Substitutions in a minibinder against a DUF2493 protein

The binder covered a largely helical surface of a DUF2493 domain-containing protein from Actinomycetes, where two helices and a neighbouring strand presented a mixture of aromatic, small aliphatic and polar side chains. All structures and binding changes described here were computed from predicted interfaces rather than measured.

Target sequence: MTQPYRILVTGSRDWPDMDRLYAVLATAVYQHLPAVIVHGACPNGADAQAAWWIRMHGKTLGVTEERHPANWRPGGQLDRAAGFRRNAEMVNLGADICHAFIHNGSRGATHTADLAEKAGIPVHRWTT

Starting minibinder, 63 residues: QLSRKDELKMTDEILVAFGKTRKAMKKVSDNDSLGEKEKREEGEKVLEKFYKVLKKIHFKFMN

Predicted structure:
């Protein structure tokens, strides 16, 4: 069986241009089916928009979701670095492409895009 | 794989298609002469048209 094409999505928790994100994802998946969209399962922003898009269109388009939520309380106490570690873990799993949705220079999204680039993953940045 | 230039062009065309689809969905949602079942059925038709437009755009750029 062919492995699905892995699209890593990272992005700002306040990404404002939902329609642009949806268009980027549609363009990416139509090039390479079947596909899986890998994201950090943040309840807001680019992750949430991607999750909604997959829920609405994924079955029709042959696209699935791979979720990587951060463990914010690994010993019961808040770990403010958990999101960055989750992002590094996602990059280390590998992807065929990374689409980064960076609003106002978001540090988290920028960091993940830079990690993906260092790991040799092609990175396409979308900024607002 | 598309060139970056063609990726941007294809993405822009899909963005336009999505905007038109969102407007069509809003017309269905706002149509008070339709019941909930009819709104769902009309919405499915709007999505079906959207997917056909996506296939046309895909064919244009990948062939």
């Amino acid at each position: 069986m062919t492995q699905p094409y892995r699209i890593l999505v990272t992005g700002s928790r306040d990404w404002p241009d939902m329609d642009r994100l949806y268009a980027v994802l549609a363009t990416a998946v139509y090039q390479h089916l079947p596909a899986v969209i890998v994201h950090g399962a943040c309840p807001n922003g680019a992750d949430a928009q991607a999750a909604w898009w997959i829920r609405m269109h994924g079955k029709t388009l042959g696209v699935t979701e791979e979720r990587h939520p951060a463990n914010w309380r690994p010993g019961g106490q808040l770990d403010r670095a958990a999101g960055f570690r989750r992002n590094a873990e996602m990059v280390n799993l590998g992807a065929d492409i990374c689409h980064a949705f960076i609003h106002n220079g978001s540090r988290g999204a920028t960091h993940t895009a830079d990690l993906a680039e260092k790991a040799g993953i092609p990175v396409h940045r979308w900024t607002t | 794989q598309l060139s970056r230039k063609d990726e941007l062009k294809m993405t822009d065309e899909i963005l336009v298609a999505f905007g038109k689809t969102r407007k069509a969905m809003k017309k269905v949602s706002d149509n008070d002469s339709l019941g909930e079942k009819e709104k769902r059925e009309e919405g499915e038709k709007v999505l079906e048209k959207f997917y056909k437009v996506l296939k046309k755009i895909h064919f244009k750029f990948m062939n």

The binder's first helix ran along target residues Asp19 to Thr27 and reached His124 and Trp126 on the strand. Its second helix faced target Tyr30, His57, Thr60 and Leu61. Each candidate was made from, and compared with, the best design so far, called the parent.

1. The candidate carrying p.Leu2Asn and p.Tyr51Thr had lower predicted affinity than the parent and was set aside. Binder Leu2, in the N-terminal loop, had rested against target Gln31, while Tyr51 on the second helix had hydrogen-bonded to target His57 and lain against Thr60 and Leu61. Threonine was probably too short to span that patch, but the candidate could not be placed reliably, and neither substitution could be singled out.

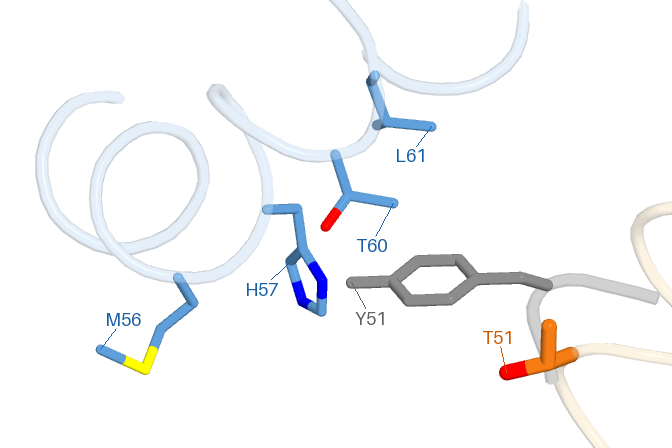
Binder p.Tyr51Thr beside target His57, Thr60 and Leu61, with the old side chain gray, the new one orange and target residues blue. The close-ups each come from a single predicted structure, whose polar contacts are dashed; the text goes by what most predictions agree on, which may be fewer bonds.

2. In this model, p.Glu7Thr with p.Asp12Gln appeared to weaken binding, so the parent stayed. Both removed carboxylates from the binder's first helix, where Glu7 had hydrogen-bonded to target His124 and Asp12 had formed a salt bridge with target Arg20. Either loss could have mattered, though the new complex was too uncertain to inspect.

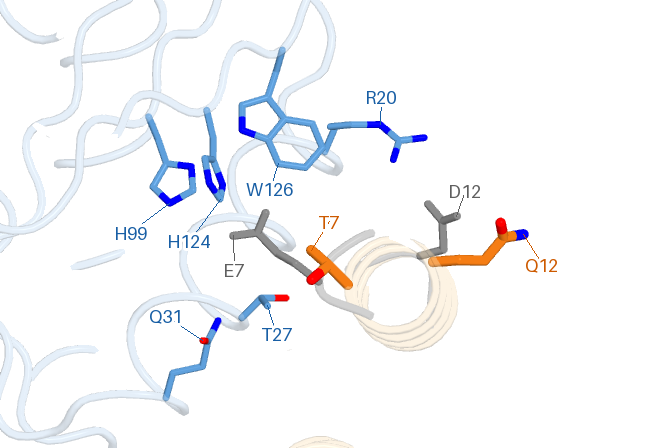
Binder p.Glu7Thr and p.Asp12Gln, superposed on the parent's pose, with target Arg20, His124 and Trp126.

3. The binder was modified through p.Ile14Met and p.Lys55Asp, and its predicted affinity rose. On the first helix, Ile14 had contacted target Ala23, Ala26 and Thr27; the longer, flexible methionine kept both alanines and reached Tyr30 in place of Thr27. On the second, Asp55 hydrogen-bonded to that same tyrosine, which Lys55 had only grazed. Binder Phe18 also gained target Ala26 and Trp53, and Phe50 met target His57, although some packing against the strand was lost. Both substitutions were carried forward, their separate contributions unresolved.

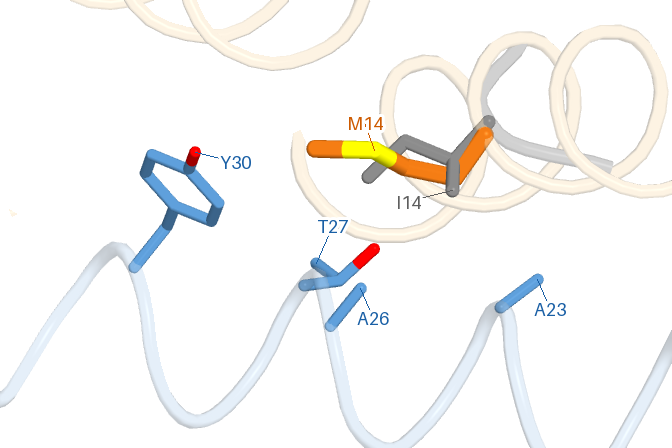
Binder p.Ile14Met among target Ala23, Ala26, Thr27 and Tyr30.

4. The candidate with p.Leu15Glu and p.Leu54Tyr had far lower predicted affinity and was dropped. Binder Leu15 had lain over target Asp19, Arg20 and Ala23, and binder Leu54 against target Tyr30. No dependable arrangement emerged, so repulsion between the glutamate and Asp19, or crowding by the new tyrosine, remained conjecture.

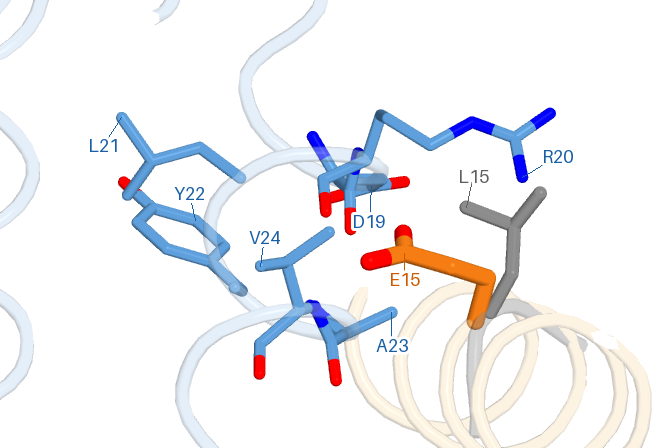
Binder p.Leu15Glu, superposed on the parent's pose, near target Asp19, Arg20 and Ala23.

5. In this model, p.Met14Gly appeared to leave the binder far worse at binding, and methionine was retained. Glycine had no side chain to cover target Ala23, Ala26 and Tyr30, and its flexibility may also have loosened the first helix. The binding geometry became uncertain, leaving both explanations open.

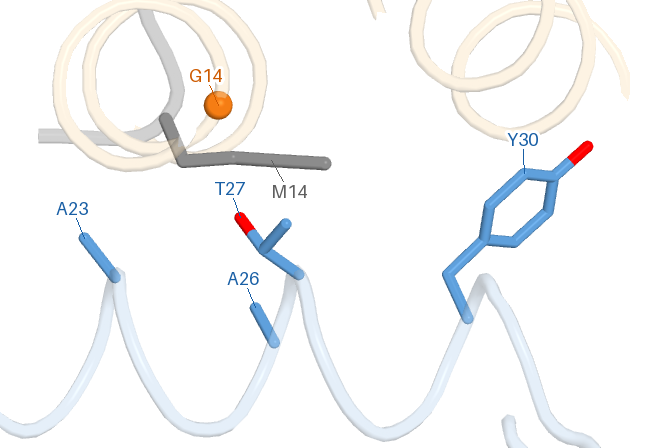
Binder p.Met14Gly facing target Ala23, Ala26, Thr27 and Tyr30.

6. With the binder altered by p.Thr11Val and p.His58Ala, predicted affinity rose sharply, and this candidate became the parent. Binder Thr11 had touched target Ala23 and Val24 and hydrogen-bonded to Thr27; valine, similar in shape but nonpolar, nestled against Val24, Thr27 and Trp126. On the second helix, Ala58 kept contact with target Tyr30 without the histidine's hydrogen bond to its backbone, and binder Met62 gained target Gln31. Better nonpolar packing plausibly outweighed the lost hydrogen bonds, though neither substitution was tested alone.

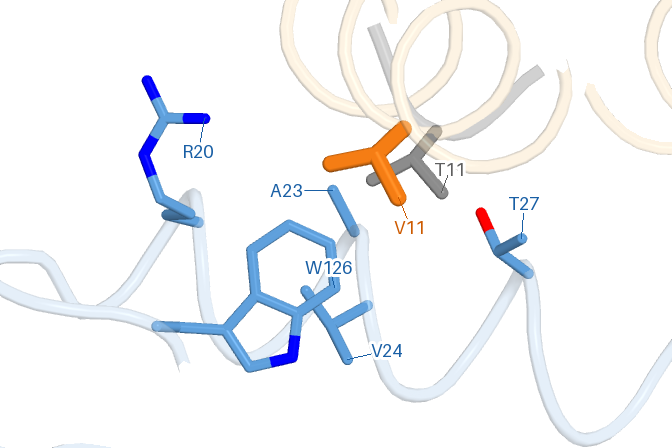
Binder p.Thr11Val beside target Ala23, Val24, Thr27 and Trp126.

7. The candidate bearing p.Leu8Ser and p.Phe50Asn had predicted affinity similar to the parent's and was not adopted. Binder Leu8 had leaned on target Trp126, and Phe50 on target His57; neither polar replacement held a lasting contact. Both positions therefore seemed peripheral, although a new contact between binder Arg4 and target His124 may have compensated.

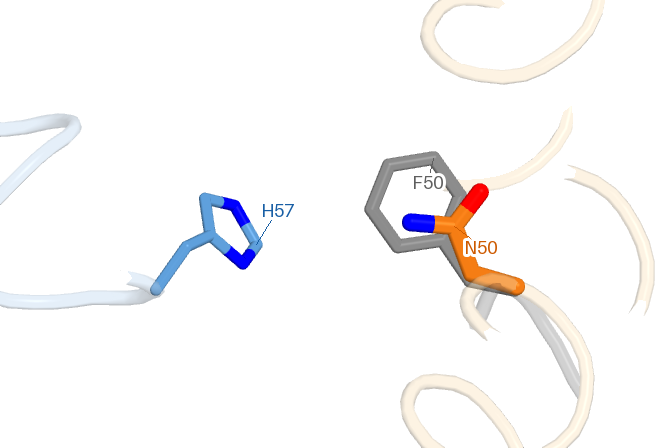
Binder p.Phe50Asn next to target His57.

8. In this model, p.Arg4Glu with p.Phe18Ala appeared to impair binding, and the parent stood. On the first helix, Arg4 had contacted target Trp126 and hydrogen-bonded to the backbone of Arg125, while Phe18 had spread across target Tyr22, Ala23, Ala26 and Trp53. Neither replacement engaged the target consistently, and binder Glu7 switched its hydrogen bond from target His124 to Gln31. Uncovering the aromatic patch was a likely cost, inseparable here from the losses at the strand.

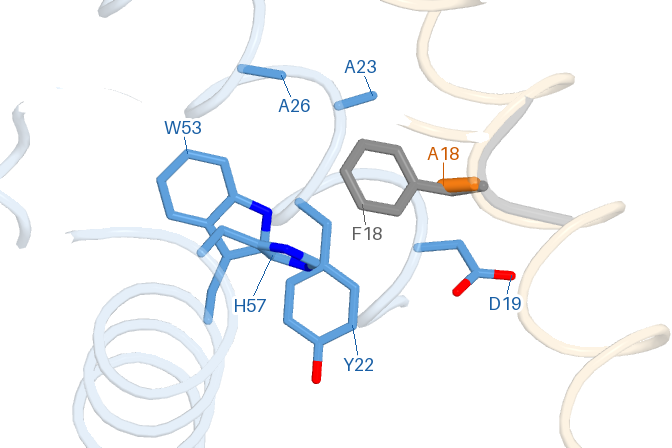
Binder p.Phe18Ala with target Tyr22, Ala23, Ala26 and Trp53.

9. The binder was changed through p.Leu54Arg and p.Met62Gly, both on the second helix, and its predicted affinity fell steeply. Arg54 kept the leucine's contact with target Tyr30, added a hydrogen bond to it and reached Leu61, whereas Gly62 gave up target Gln31. Meanwhile binder Phe18 lost target Ala26 and Trp53, and Tyr51 lost its packing against target His57, suggesting that the interface had shifted unfavorably. Neither substitution was kept.

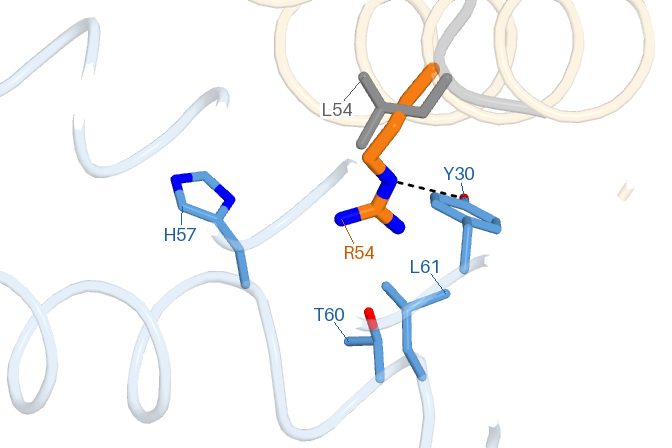
Binder p.Leu54Arg near target Tyr30, His57, Thr60 and Leu61.

10. Candidate p.Ala58Phe had lower predicted affinity, so alanine stayed. The ring met target Tyr30, as the methyl group had, without finding another partner, and binder Gln1 lost a hydrogen bond to target His32. The contacts did not clearly explain the decline, but a small residue seemed to fit better here.

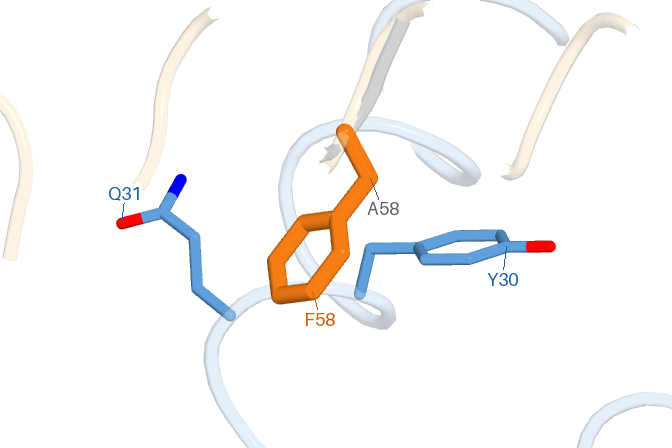
Binder p.Ala58Phe beside target Tyr30 and Gln31.

11. In this model, p.Val11Phe with p.Tyr51Leu appeared to make binding much weaker, and both were discarded. Phenylalanine may have overfilled the valine's niche among target Val24, Thr27 and Trp126, while leucine could not reproduce the tyrosine's hydrogen bond to target His57. Without a trustworthy placement, neither idea could be checked.

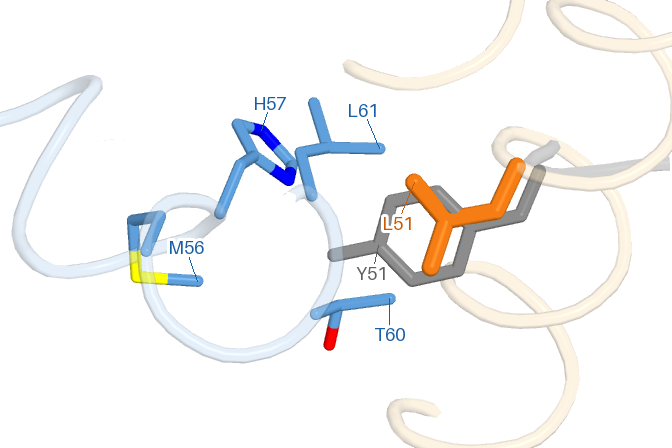
Binder p.Tyr51Leu, superposed on the parent's pose, with target His57, Thr60 and Leu61.

12. When the binder's loop received p.Leu2Lys, predicted affinity fell, and the parent was retained. Leucine had lain against target Gln31, whereas lysine found no stable partner, perhaps because its charged tip favored solvent.

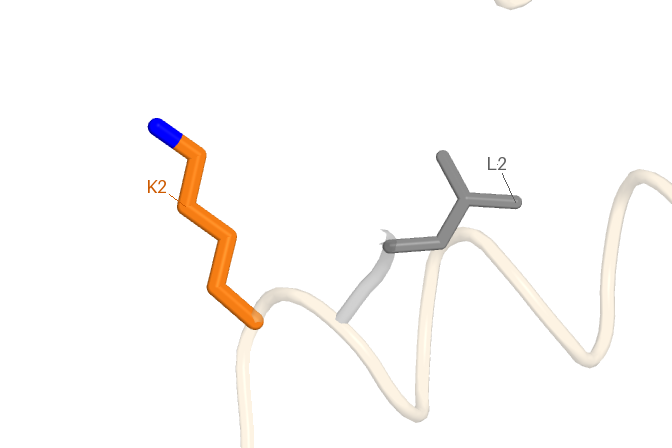
Binder p.Leu2Lys, with the parent superposed on the new pose and no target residue near enough to draw.

13. Candidate p.Asp12Leu had far lower predicted affinity and was set aside. Leucine could not replace the aspartate's salt bridge to target Arg20, and the complex was poorly defined. Together with the earlier candidate containing Gln12, this suggested a preference for an acidic side chain here.

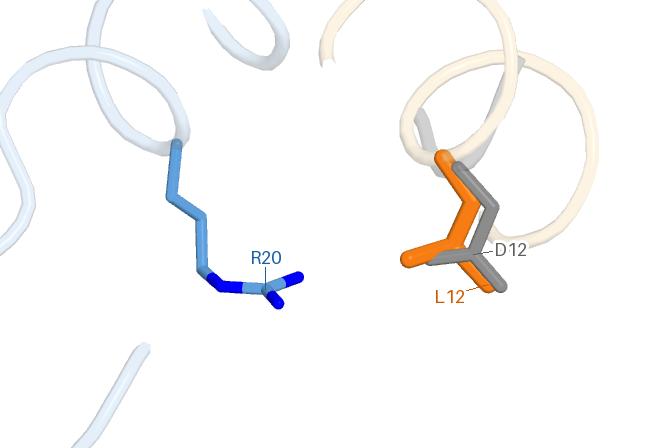
Binder p.Asp12Leu, superposed on the parent's pose, opposite target Arg20.

14. In this model, p.Leu15Ala appeared to leave the binder better at binding, and it was carried forward. Leucine had pressed against target Asp19 and Arg20; alanine only brushed those residues and Ala23. Elsewhere, binder Met62 gained target Tyr30, while Gln1 lost its hydrogen bond to target His32. Removing a greasy side chain from beside two charges may have eased their solvation, and alanine generally suits a helix.

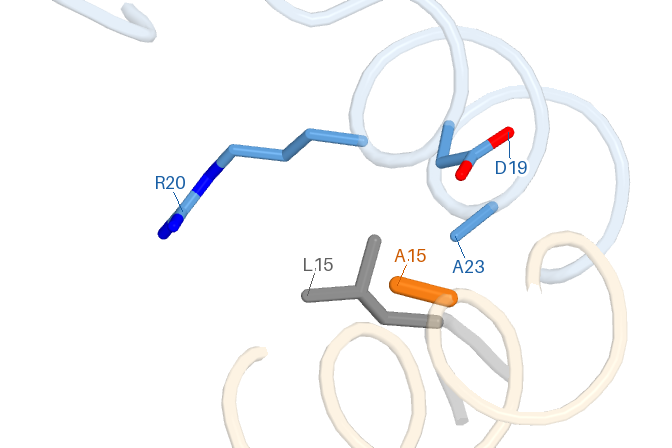
Binder p.Leu15Ala over target Asp19, Arg20 and Ala23.

15. The binder was modified through p.Leu2Arg, and its predicted affinity dropped. Arginine made only glancing contact with target Gln31, the leucine's packing partner. As with lysine, a long cationic chain seemed a poor substitute for a compact nonpolar one, and leucine stayed.

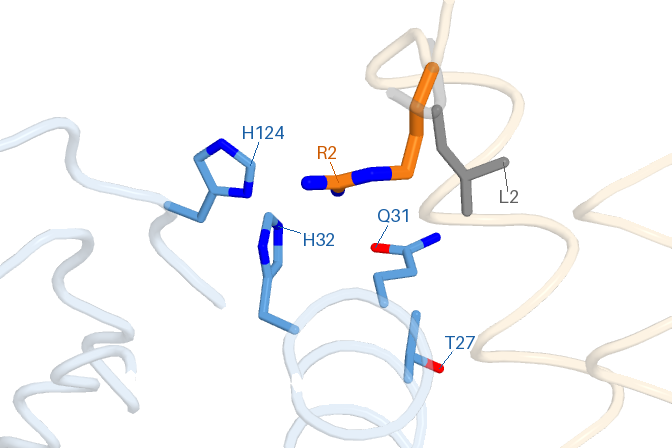
Binder p.Leu2Arg near target Thr27, Gln31, His32 and His124.

16. Candidate p.Phe50Leu had higher predicted affinity and became the parent. Phenylalanine had rested on target His57, which leucine scarcely reached, while binder Met14 gained target Thr27. The local contacts did not explain the improvement; possibly the smaller side chain let the helices settle more comfortably.

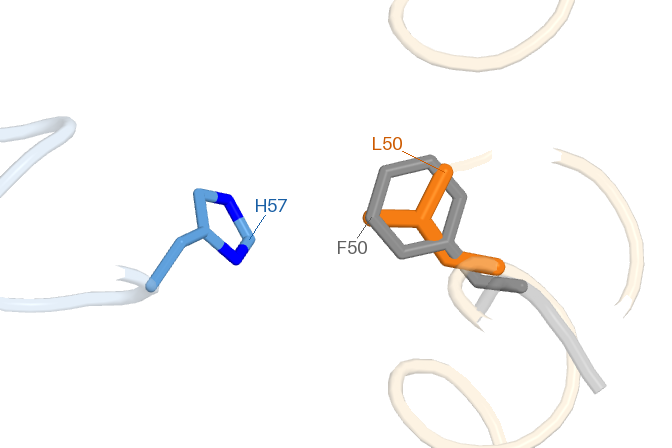
Binder p.Phe50Leu alongside target His57.

17. In this model, p.Phe18Ile with p.Tyr51Val appeared to weaken binding greatly, and neither was kept. Binder Ile18 still met target Asp19, Tyr22 and Ala23 but missed Ala26 and Trp53. Binder Val51 merely skimmed target Tyr30 and His57, losing the tyrosine's hydrogen bond and its contacts with Thr60 and Leu61. These shorter, β-branched residues apparently lacked the reach of the rings, though their individual costs were unknown.

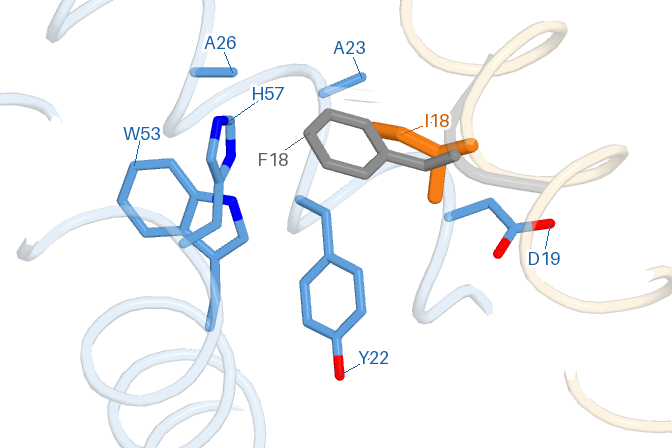
Binder p.Phe18Ile among target Asp19, Tyr22, Ala23, Ala26 and Trp53.

18. With the binder altered by p.Gly19Lys and p.Asp55Phe, predicted affinity held about steady, and the parent remained. Binder Lys19, like the glycine, hardly engaged target Asp19, while Phe55 replaced the hydrogen bond to target Tyr30 with a faint contact. The salt bridge from binder Asp12 to target Arg20 also lapsed, but new contacts from binder Arg4 and Glu7 to the target strand may have offset these losses.

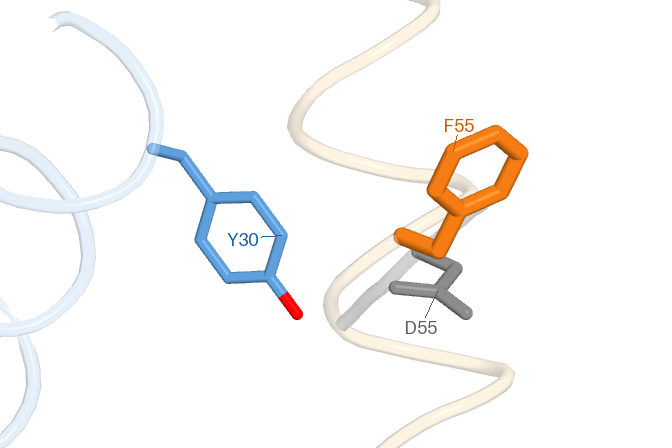
Binder p.Asp55Phe beside target Tyr30.

The best design was candidate 16, which combined p.Thr11Val, p.Ile14Met, p.Leu15Ala, p.Phe50Leu, p.Lys55Asp and p.His58Ala. Its interface was confidently modelled, and its predicted binding was far better than that of the start.

Final sequence: QLSRKDELKMVDEMAVAFGKTRKAMKKVSDNDSLGEKEKREEGEKVLEKLYKVLDKIAFKFMN

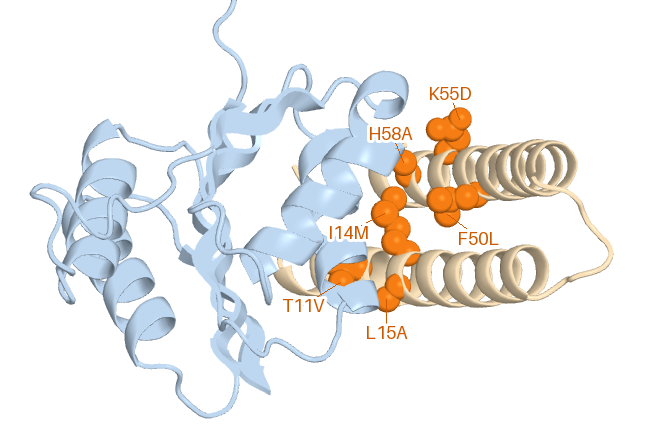
The whole final complex, with the target pale blue, the binder pale orange and side chains differing from the start as orange spheres.

The predictions favored a nonpolar ridge on the binder's first helix: compact Val11 against target Val24, Thr27 and Trp126, long Met14 stretching from target Ala23 to Tyr30, and aromatic Phe18 reaching target Tyr22 and Trp53. On the second helix they favored Tyr51 at target His57, Thr60 and Leu61, with Leu54 and a small Ala58 around target Tyr30. The evidence for positions 11, 18, 51 and 54 came only from paired substitutions. Single substitutions supported acidic Asp12 opposite target Arg20, Leu2 against target Gln31, and the smaller Ala15 and Leu50, whereas binder positions 8, 19 and 55 seemed more tolerant.

Within the binder, the predictions argued against glycine at 14, positive charge at 2, removing the acid at 12 and bulk at 15 or 58, and more tentatively against enlarging 11 or 54 or trading the rings at 18 and 51 for shorter side chains.